Our starting design is a 90-residue minibinder, two helices joined by a long, proline-rich loop: QKLLIEKLIKQIKRKKKRLKEMEEQMKKNPKPPPPHPPPPPKGPPGGPKPPKPPRPRRPKSKKQQKLMRRNYQQQLAHMMRQLRRLMAAQ

Its target is a Cyanovirin-N domain-containing protein from leotiomyceta, or possibly one domain of it: MQFSTLAFMPVAALLASTAYGAECYSQGHDTNCLNRDGAYSFRQSYCGGNEWQSNGIRYYTGSNGFRGSIDGENLPSQQSCWDSTQNIIDQCIGHKNGGFYTGGGWNVNFNFCT

Here is the predicted structure of the unmutated complex.
Amino acid sequence: MQFSTLAFMPVAALLASTAYGAECYSQGHDTNCLNRDGAYSFRQSYCGGNEWQSNGIRYYTGSNGFRGSIDGENLPSQQSCWDSTQNIIDQCIGHKNGGFYTGGGWNVNFNFCT
Amino acid sequence: QKLLIEKLIKQIKRKKKRLKEMEEQMKKNPKPPPPHPPPPPKGPPGGPKPPKPPRPRRPKSKKQQKLMRRNYQQQLAHMMRQLRRLMAAQ
């Protein structure tokens, strides 16, 4: 007996039905930006501390001397902070000046070049 | 699905409001940037070994304000596209 057909809904369809996710800013190639290490250090400070728990823009100066910002709005959990900022870095660092992640009722803007 | 649509509509309204506030600030005399670092502790400024001078934080330029507005407009357009997709699937 094959046991199966109710398991046909693929995980990809669930992700598509949330319909949100990361998108990089249209601009890129600024030189005065956090590098990858700076972006990860900022992420660690923002999501690993308590800044994600309240709305508002936060700033961070990396060891290369350049500054980025994270503007979080209504993040539902610390895990959503880790996941959204990771997705923005994965898609955008070194290619675009930043990006955003949009979830149901919440969002993050991670700008590497402020 | 209806709850997700309602959350997205509220999210769009909040972002539109923030964009309108940014546009109003850009048309008026812009307020000074948020307060600079707090005043330094009241210590005598002169010591034999002076600390490195603090690097002054630059106020946000008009260029930076325009770029931030463009980024938020891009996010708003993304949210509106997702809302249209959710409503069409209903």

The structures and outcomes we discuss are all computed predictions, and real binding may differ.

The binder's first helix points R14, K15 and R18 at the target's acidic D71 and E73. Its second helix lies across target strands carrying Y25, F100, T102, N107 and N109, and forms a salt bridge with target E23. Each new design is made from the best so far, which we call the parent.

## Design 1

We begin with Q11Y/R57W/Q75M/L86A. In the first helix, Q11 hydrogen-bonds to the backbone of target G105 and W106; in the second, Q75 meets target F100, N107 and N109. Binder R57 and L86 have no lasting contacts.

The modelled interaction gets much weaker, and the binder can no longer be placed reliably. Losing the glutamines' hydrogen bonds is a plausible cause.

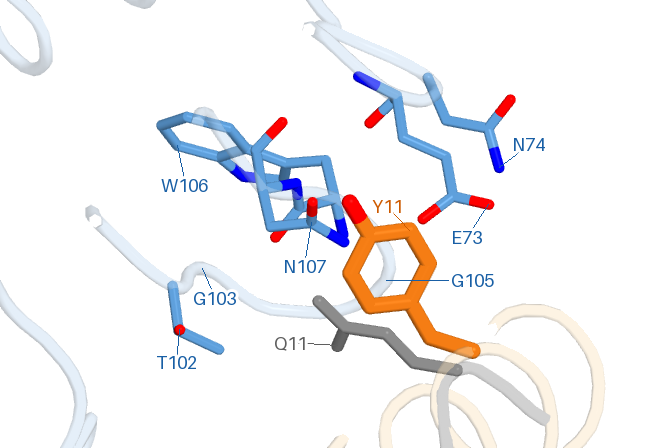
Q11Y overlaid on the parent's pose near target G105, W106 and N107, with the old side chain gray, the new one orange and the target blue. These views use one predicted model apiece and draw its polar contacts as dashes; the text counts only contacts that most of the models share.

## Design 2

R14A/R18Q/R81L replaces three arginines that form salt bridges with target E73, D71 and E23, respectively.

This is a far poorer predicted binder, with no dependable position on the target. Removing so much positive charge opposite acidic residues probably takes away what orients the helices.

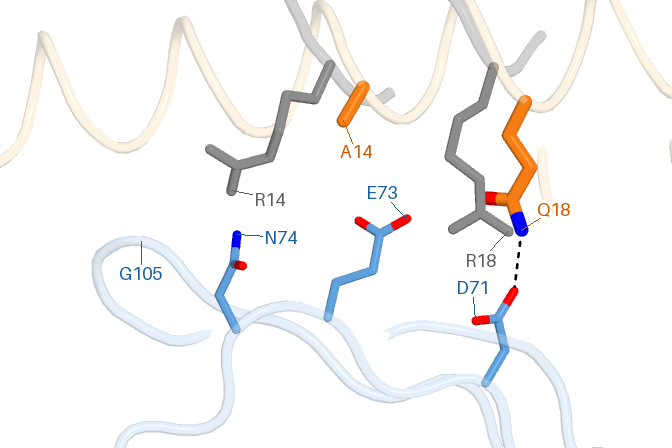
R18Q and R14A beside target D71 and E73.

## Design 3

Next comes G47A/K60M/R70D/Q82L. In the loop, G47 has no regular partner and K60 grazes target Y59. In the second helix, R70 brushes target Q27 and Q82 rests on target A19 and Y20.

The modelled interaction gets stronger, and this becomes the parent. M60 now lies against target T114, L82 sits on target A19, and the backbone of binder R58 hydrogen-bonds to target R67. Nonpolar contacts at the interface edges may help, though we cannot credit any single substitution.

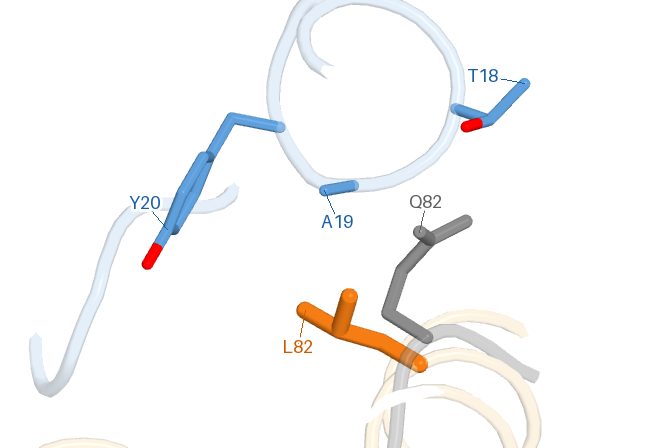
Q82L next to target T18, A19 and Y20.

## Design 4

In K7L/R58A/L67D, the outgoing K7 touches target G104, and L67 touches target Q27. R58 makes its backbone bond to target R67 while bringing two positive charges close.

Predicted binding is about the same, so the parent stays. L7 covers target G104 and G105, and A58 keeps the backbone bond without the repulsion. D67 approaches the like-charged target D30, which gains a salt bridge from binder K63. These effects may cancel.

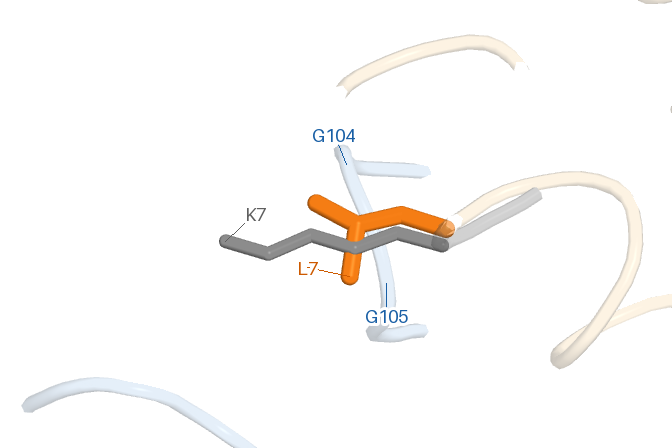
K7L beside target G104 and G105.

## Design 5

Now consider Q11L/R18N/M68H. Q11 bonds to the backbone of target G105 and W106, R18 pairs with target D71 and E73, and M68, in the second helix, leans on target I57.

By the model, this design is much less likely to bind. L11 merely rests on target G105, N18 loses contact, and H68 only skims target I57. Binder H78 also loses its hydrogen bond to target T102. Loosening both helices at once may explain the size of the drop.

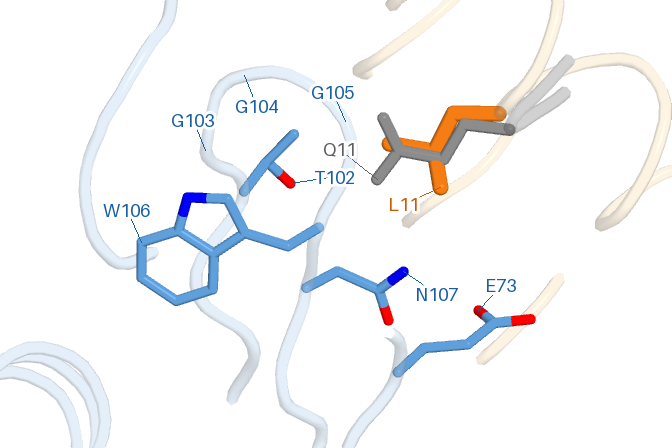
Q11L facing target T102 through N107.

## Design 6

Q11L/R18K/L67M changes the same two first-helix residues, along with L67, which lies against target Q27.

The result is a poorer predicted binder. K18 preserves both salt bridges, and M67 keeps its contact and adds a backbone hydrogen bond. Suspicion therefore falls on L11, which fits against target G105 and W106 but has no side-chain amide to bond with them. Again, binder H78 loses its bond to target T102.

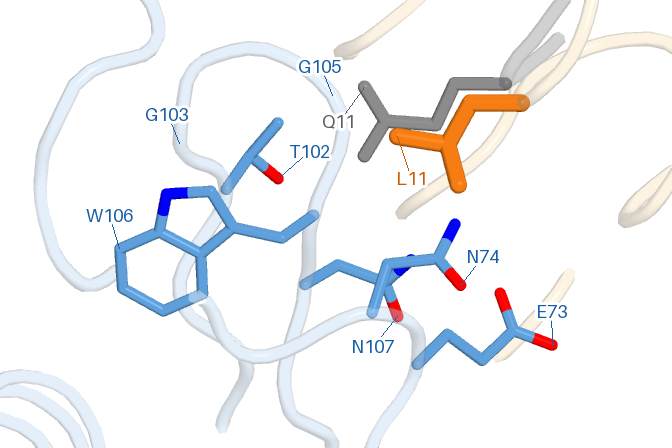
Q11L near target E73, G105 and W106.

## Design 7

Take R18K/N71K/Q74W/L82I. R18 bridges to the target's acidic pair. Along the second helix, N71 meets target Y25 and Q27; Q74 bonds to target E23, C24 and S26 while touching Y25 and F100; and L82 contacts target A19.

The modelled interaction gets far weaker. K71 adds hydrogen bonds and I82 moves to target Y20 and T102, but K18 reaches only target D71, and W74 loses the bond to target S26. Binder M68 and Q75 lose contacts too, so perhaps the bulky tryptophan disturbs how the helix sits.

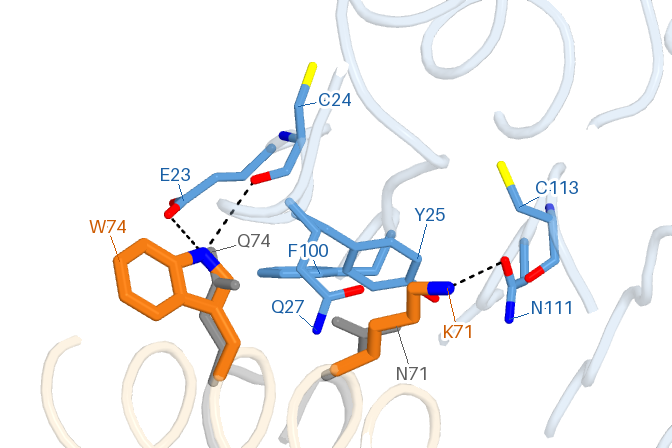
Q74W and N71K among target E23, Y25, Q27, F100 and N111.

## Design 8

With L4M/Q64A/D70W/Q75Y, we alter two glancing contacts, L4 near target Y20 and G104, and D70 near target Q27. Q64 bonds to the backbone of target T114, and Q75 to target T102 and N109.

This design is about as likely to bind as the parent, by the model, and is not kept. M4, A64 and W70 rest on target G104, T114 and Q27, respectively. Y75 spreads over the strands and still bonds to target T102. The added packing may be offset as binder K7 and Q11 lose contacts around target G104 to W106.

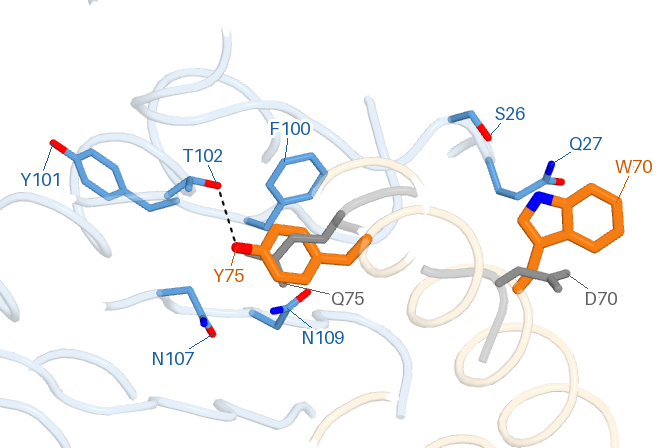
Q75Y and D70W with target Q27, F100, T102 and N109.

## Design 9

R18E/N71Q/H78I reverses the charge facing target D71 and E73, lengthens the amide beside target Y25 and Q27, and replaces the histidine lying on target F100 and T102.

We get a much poorer predicted binder, with no trustworthy pose to inspect. Repulsion between the new glutamate and the target's acids is a likely contributor.

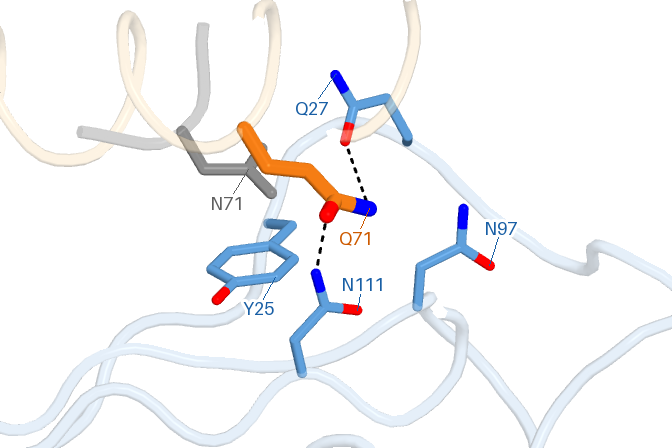
N71Q amid target Y25, Q27, N97 and N111.

## Design 10

In Q11M/R58A/H78I, all three outgoing residues make hydrogen bonds: Q11 to target G105 and W106, R58 through its backbone to target R67, and H78 to target T102.

The modelled interaction gets weaker. A58 keeps its bond, whereas M11 offers only packing on target G105 to N107, and I78 on target E23 and F100. Binder Q75 also loses its bond to target T102. Nonpolar contact seems an inadequate replacement for these polar links.

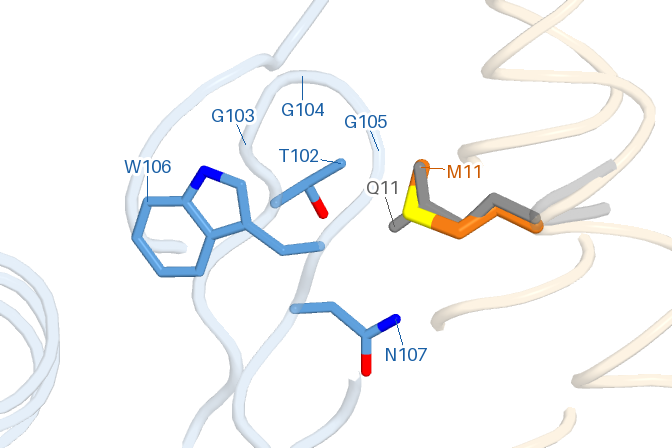
Q11M alongside target G105, W106 and N107.

## Design 11

We turn to R57E/Q75N/R85H. Loop residue R57 rests on target Y59. Q75 touches target F100 and N107 and bonds to T102 and N109, while R85, late in the second helix, bonds to target T18.

This is a better predicted binder and our new parent. E57 adds a salt bridge to target R67, the shorter N75 retains both hydrogen bonds, and H85 settles on target L14 and T18. Binder N71 gains bonds to target N97 and N111, although binder Q74 loses those to target E23 and C24. Better charge matching and a snugger helix could both contribute.

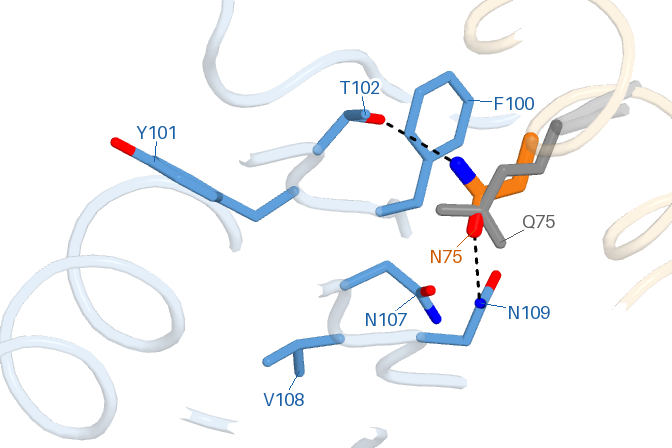
Q75N against target F100, T102, N107 and N109.

## Design 12

E57V/N71Q/H78I/L82R changes the partner of target R67, the asparagine bonded to target N97 and N111, and the histidine bonded to target A19 and T102. L82 by now nestles among target T18, A19, Y20 and T102.

Binding becomes less likely, by the model. V57 loses the salt bridge, Q71 trades target N97 for Q27, and I78 makes no hydrogen bonds. R82 bonds to the backbone of target T102, apparently too little to repay those losses.

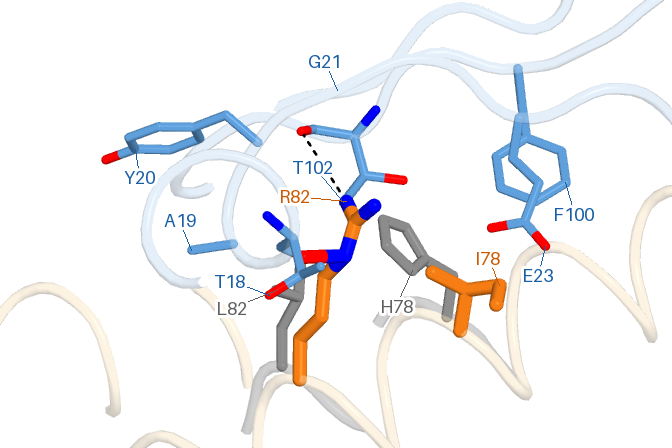
L82R and H78I near target A19, Y20, E23, F100 and T102.

## Design 13

N71Q/M79L/L82R repeats two of those substitutions and adds one at M79, which touches target N107 from the second helix.

Here the modelled interaction weakens. Q71 again bonds to target Q27 and N111, L79 shifts to target T102, and R82 touches only target Y20. Binder R14 also loses its salt bridge to target E73. The longer amide at 71 may fit less well, but its effect is not isolated.

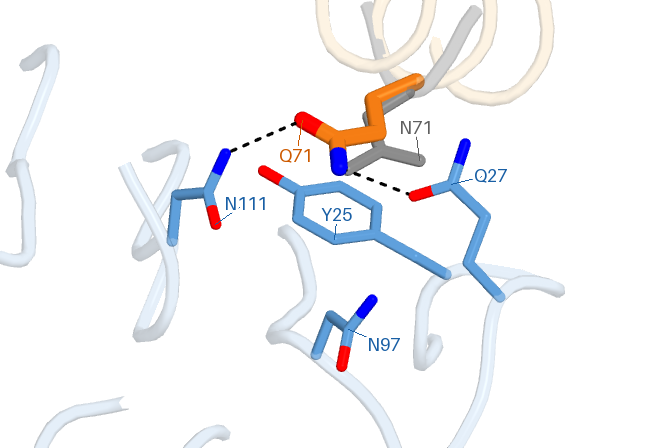
N71Q with target Y25, Q27, N97 and N111 around it.

## Design 14

Next is R18Q/H36P/R58P/L82R. R18 pairs with target D71 and E73, and L82 sits by target T18 to Y20 and T102. In the loop, binder H36 grazes target R58, and binder R58 bonds to target R67.

The modelled interaction is essentially unchanged, and we keep the parent. Q18 hydrogen-bonds to target D71, P36 is out of contact, and R82 touches target Y20. P58 retains the backbone bond and fits against target R67 without repulsion, which may compensate for the lost salt bridges.

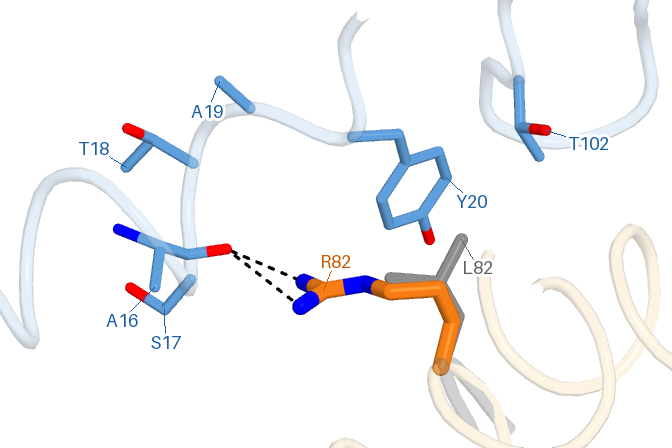
L82R beside target T18, A19, Y20 and T102.

## Design 15

R14M/R58N/Q64L/N75D involves R14's salt bridge to target E73, R58's backbone bond to target R67, Q64's faint contact with target T114, and N75's bonds to target T102 and N109.

The model makes this design far less likely to bind. The binder shifts, none of the new residues holds a contact, and binder Q11 loses its bonds to the target backbone. Removing positive charge while adding an acid near an already acidic surface is a plausible cause.

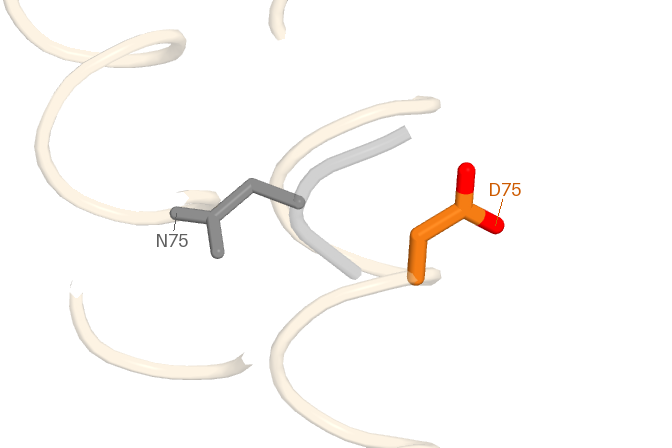
N75D with the old binder overlaid on the new pose, and no target residue near enough to draw.

## Design 16

K7L/K52Q/S61T acts on K7, which skims target G104 and G105, and on two loop residues without lasting contacts.

It is neither a better nor a poorer predicted binder, so the parent stands. L7 rests on target G104, while Q52 and T61 remain unengaged. As in design 4, leucine at 7 appears to add little.

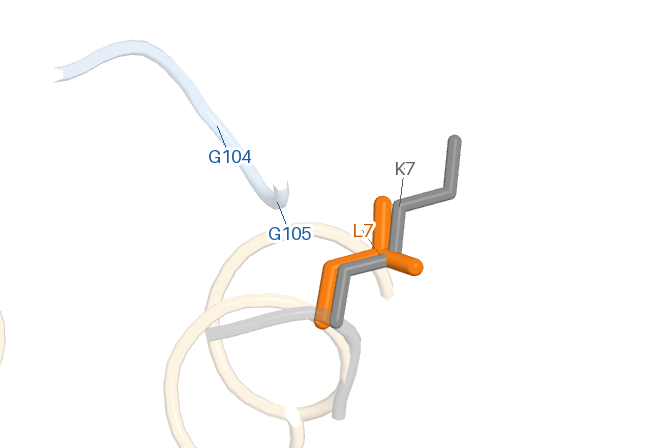
K7L at target G104 and G105.

## Design 17

Q11M/E57Q/H78L/R81K replaces Q11, bonded to target G105 through N107, and H78, bonded to target A19 and T102. E57 and R81 form salt bridges with target R67 and E23, respectively.

The modelled interaction gets much weaker. M11 and L78 pack without hydrogen bonding, Q57 has a hydrogen bond in place of the salt bridge, and K81 loses target E23 despite keeping the charge. Binder N71 also releases target N97 and N111. These polar losses probably add up.

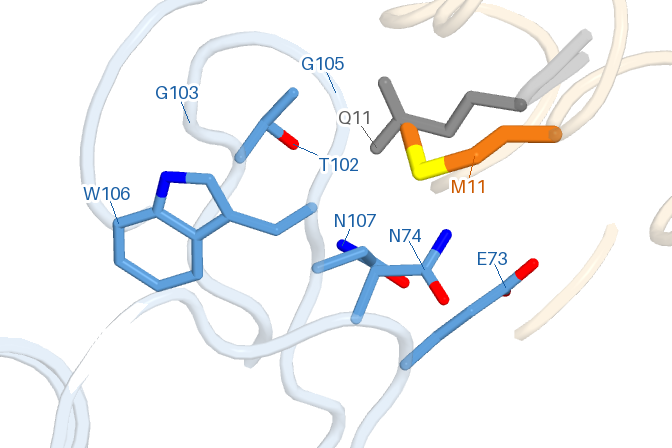
Q11M among target E73, G105, W106 and N107.

## What the target wants

The best predicted binder overall is design 11, which carries G47A/K60M/R70D/Q82L and R57E/Q75N/R85H: QKLLIEKLIKQIKRKKKRLKEMEEQMKKNPKPPPPHPPPPPKGPPGAPKPPKPPRPERPMSKKQQKLMRDNYQQNLAHMMRLLRHLMAAQ

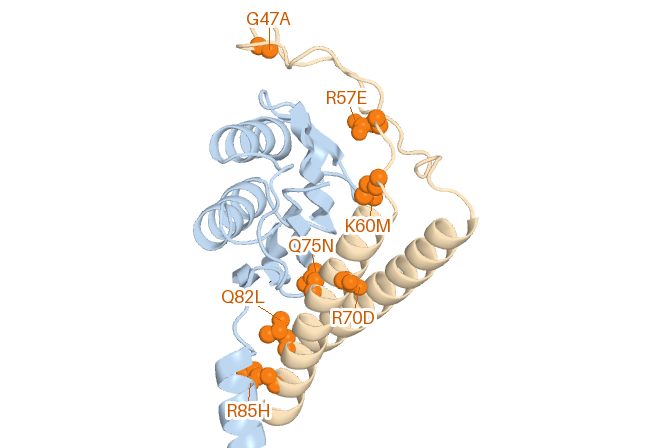
The whole final complex, with the target pale blue, the binder pale orange and side chains changed from the start as orange spheres.

Because substitutions always come in groups here, lessons about single positions are inferences.

On the binder's first helix, the predictions favor glutamine at 11 to bond with the backbone of target G105 and W106, and positive residues at 14, 15 and 18 opposite target D71 and E73. Glutamine at 18 is tolerated in a design where it still reaches target D71. In the loop, they favor an acid at 57 facing target R67 and methionine at 60 on target T114. Binder position 58 bonds through its backbone and can accept alanine or proline.

On the second helix, they favor a polar center that both packs and hydrogen-bonds: binder N71, Y72, Q74, N75 and H78, with R81 reaching target E23. Around it, binder L67, M68, M79, L82 and H85 supply the packing.

The predictions argue against swapping binder Q11 or H78 for nonpolar side chains, enlarging N71 or Q74, giving up R14 or R81, and placing acids at 18 or 75. They favor adding hydrophobic contact at the edges while keeping the central hydrogen bonds and charge pairs.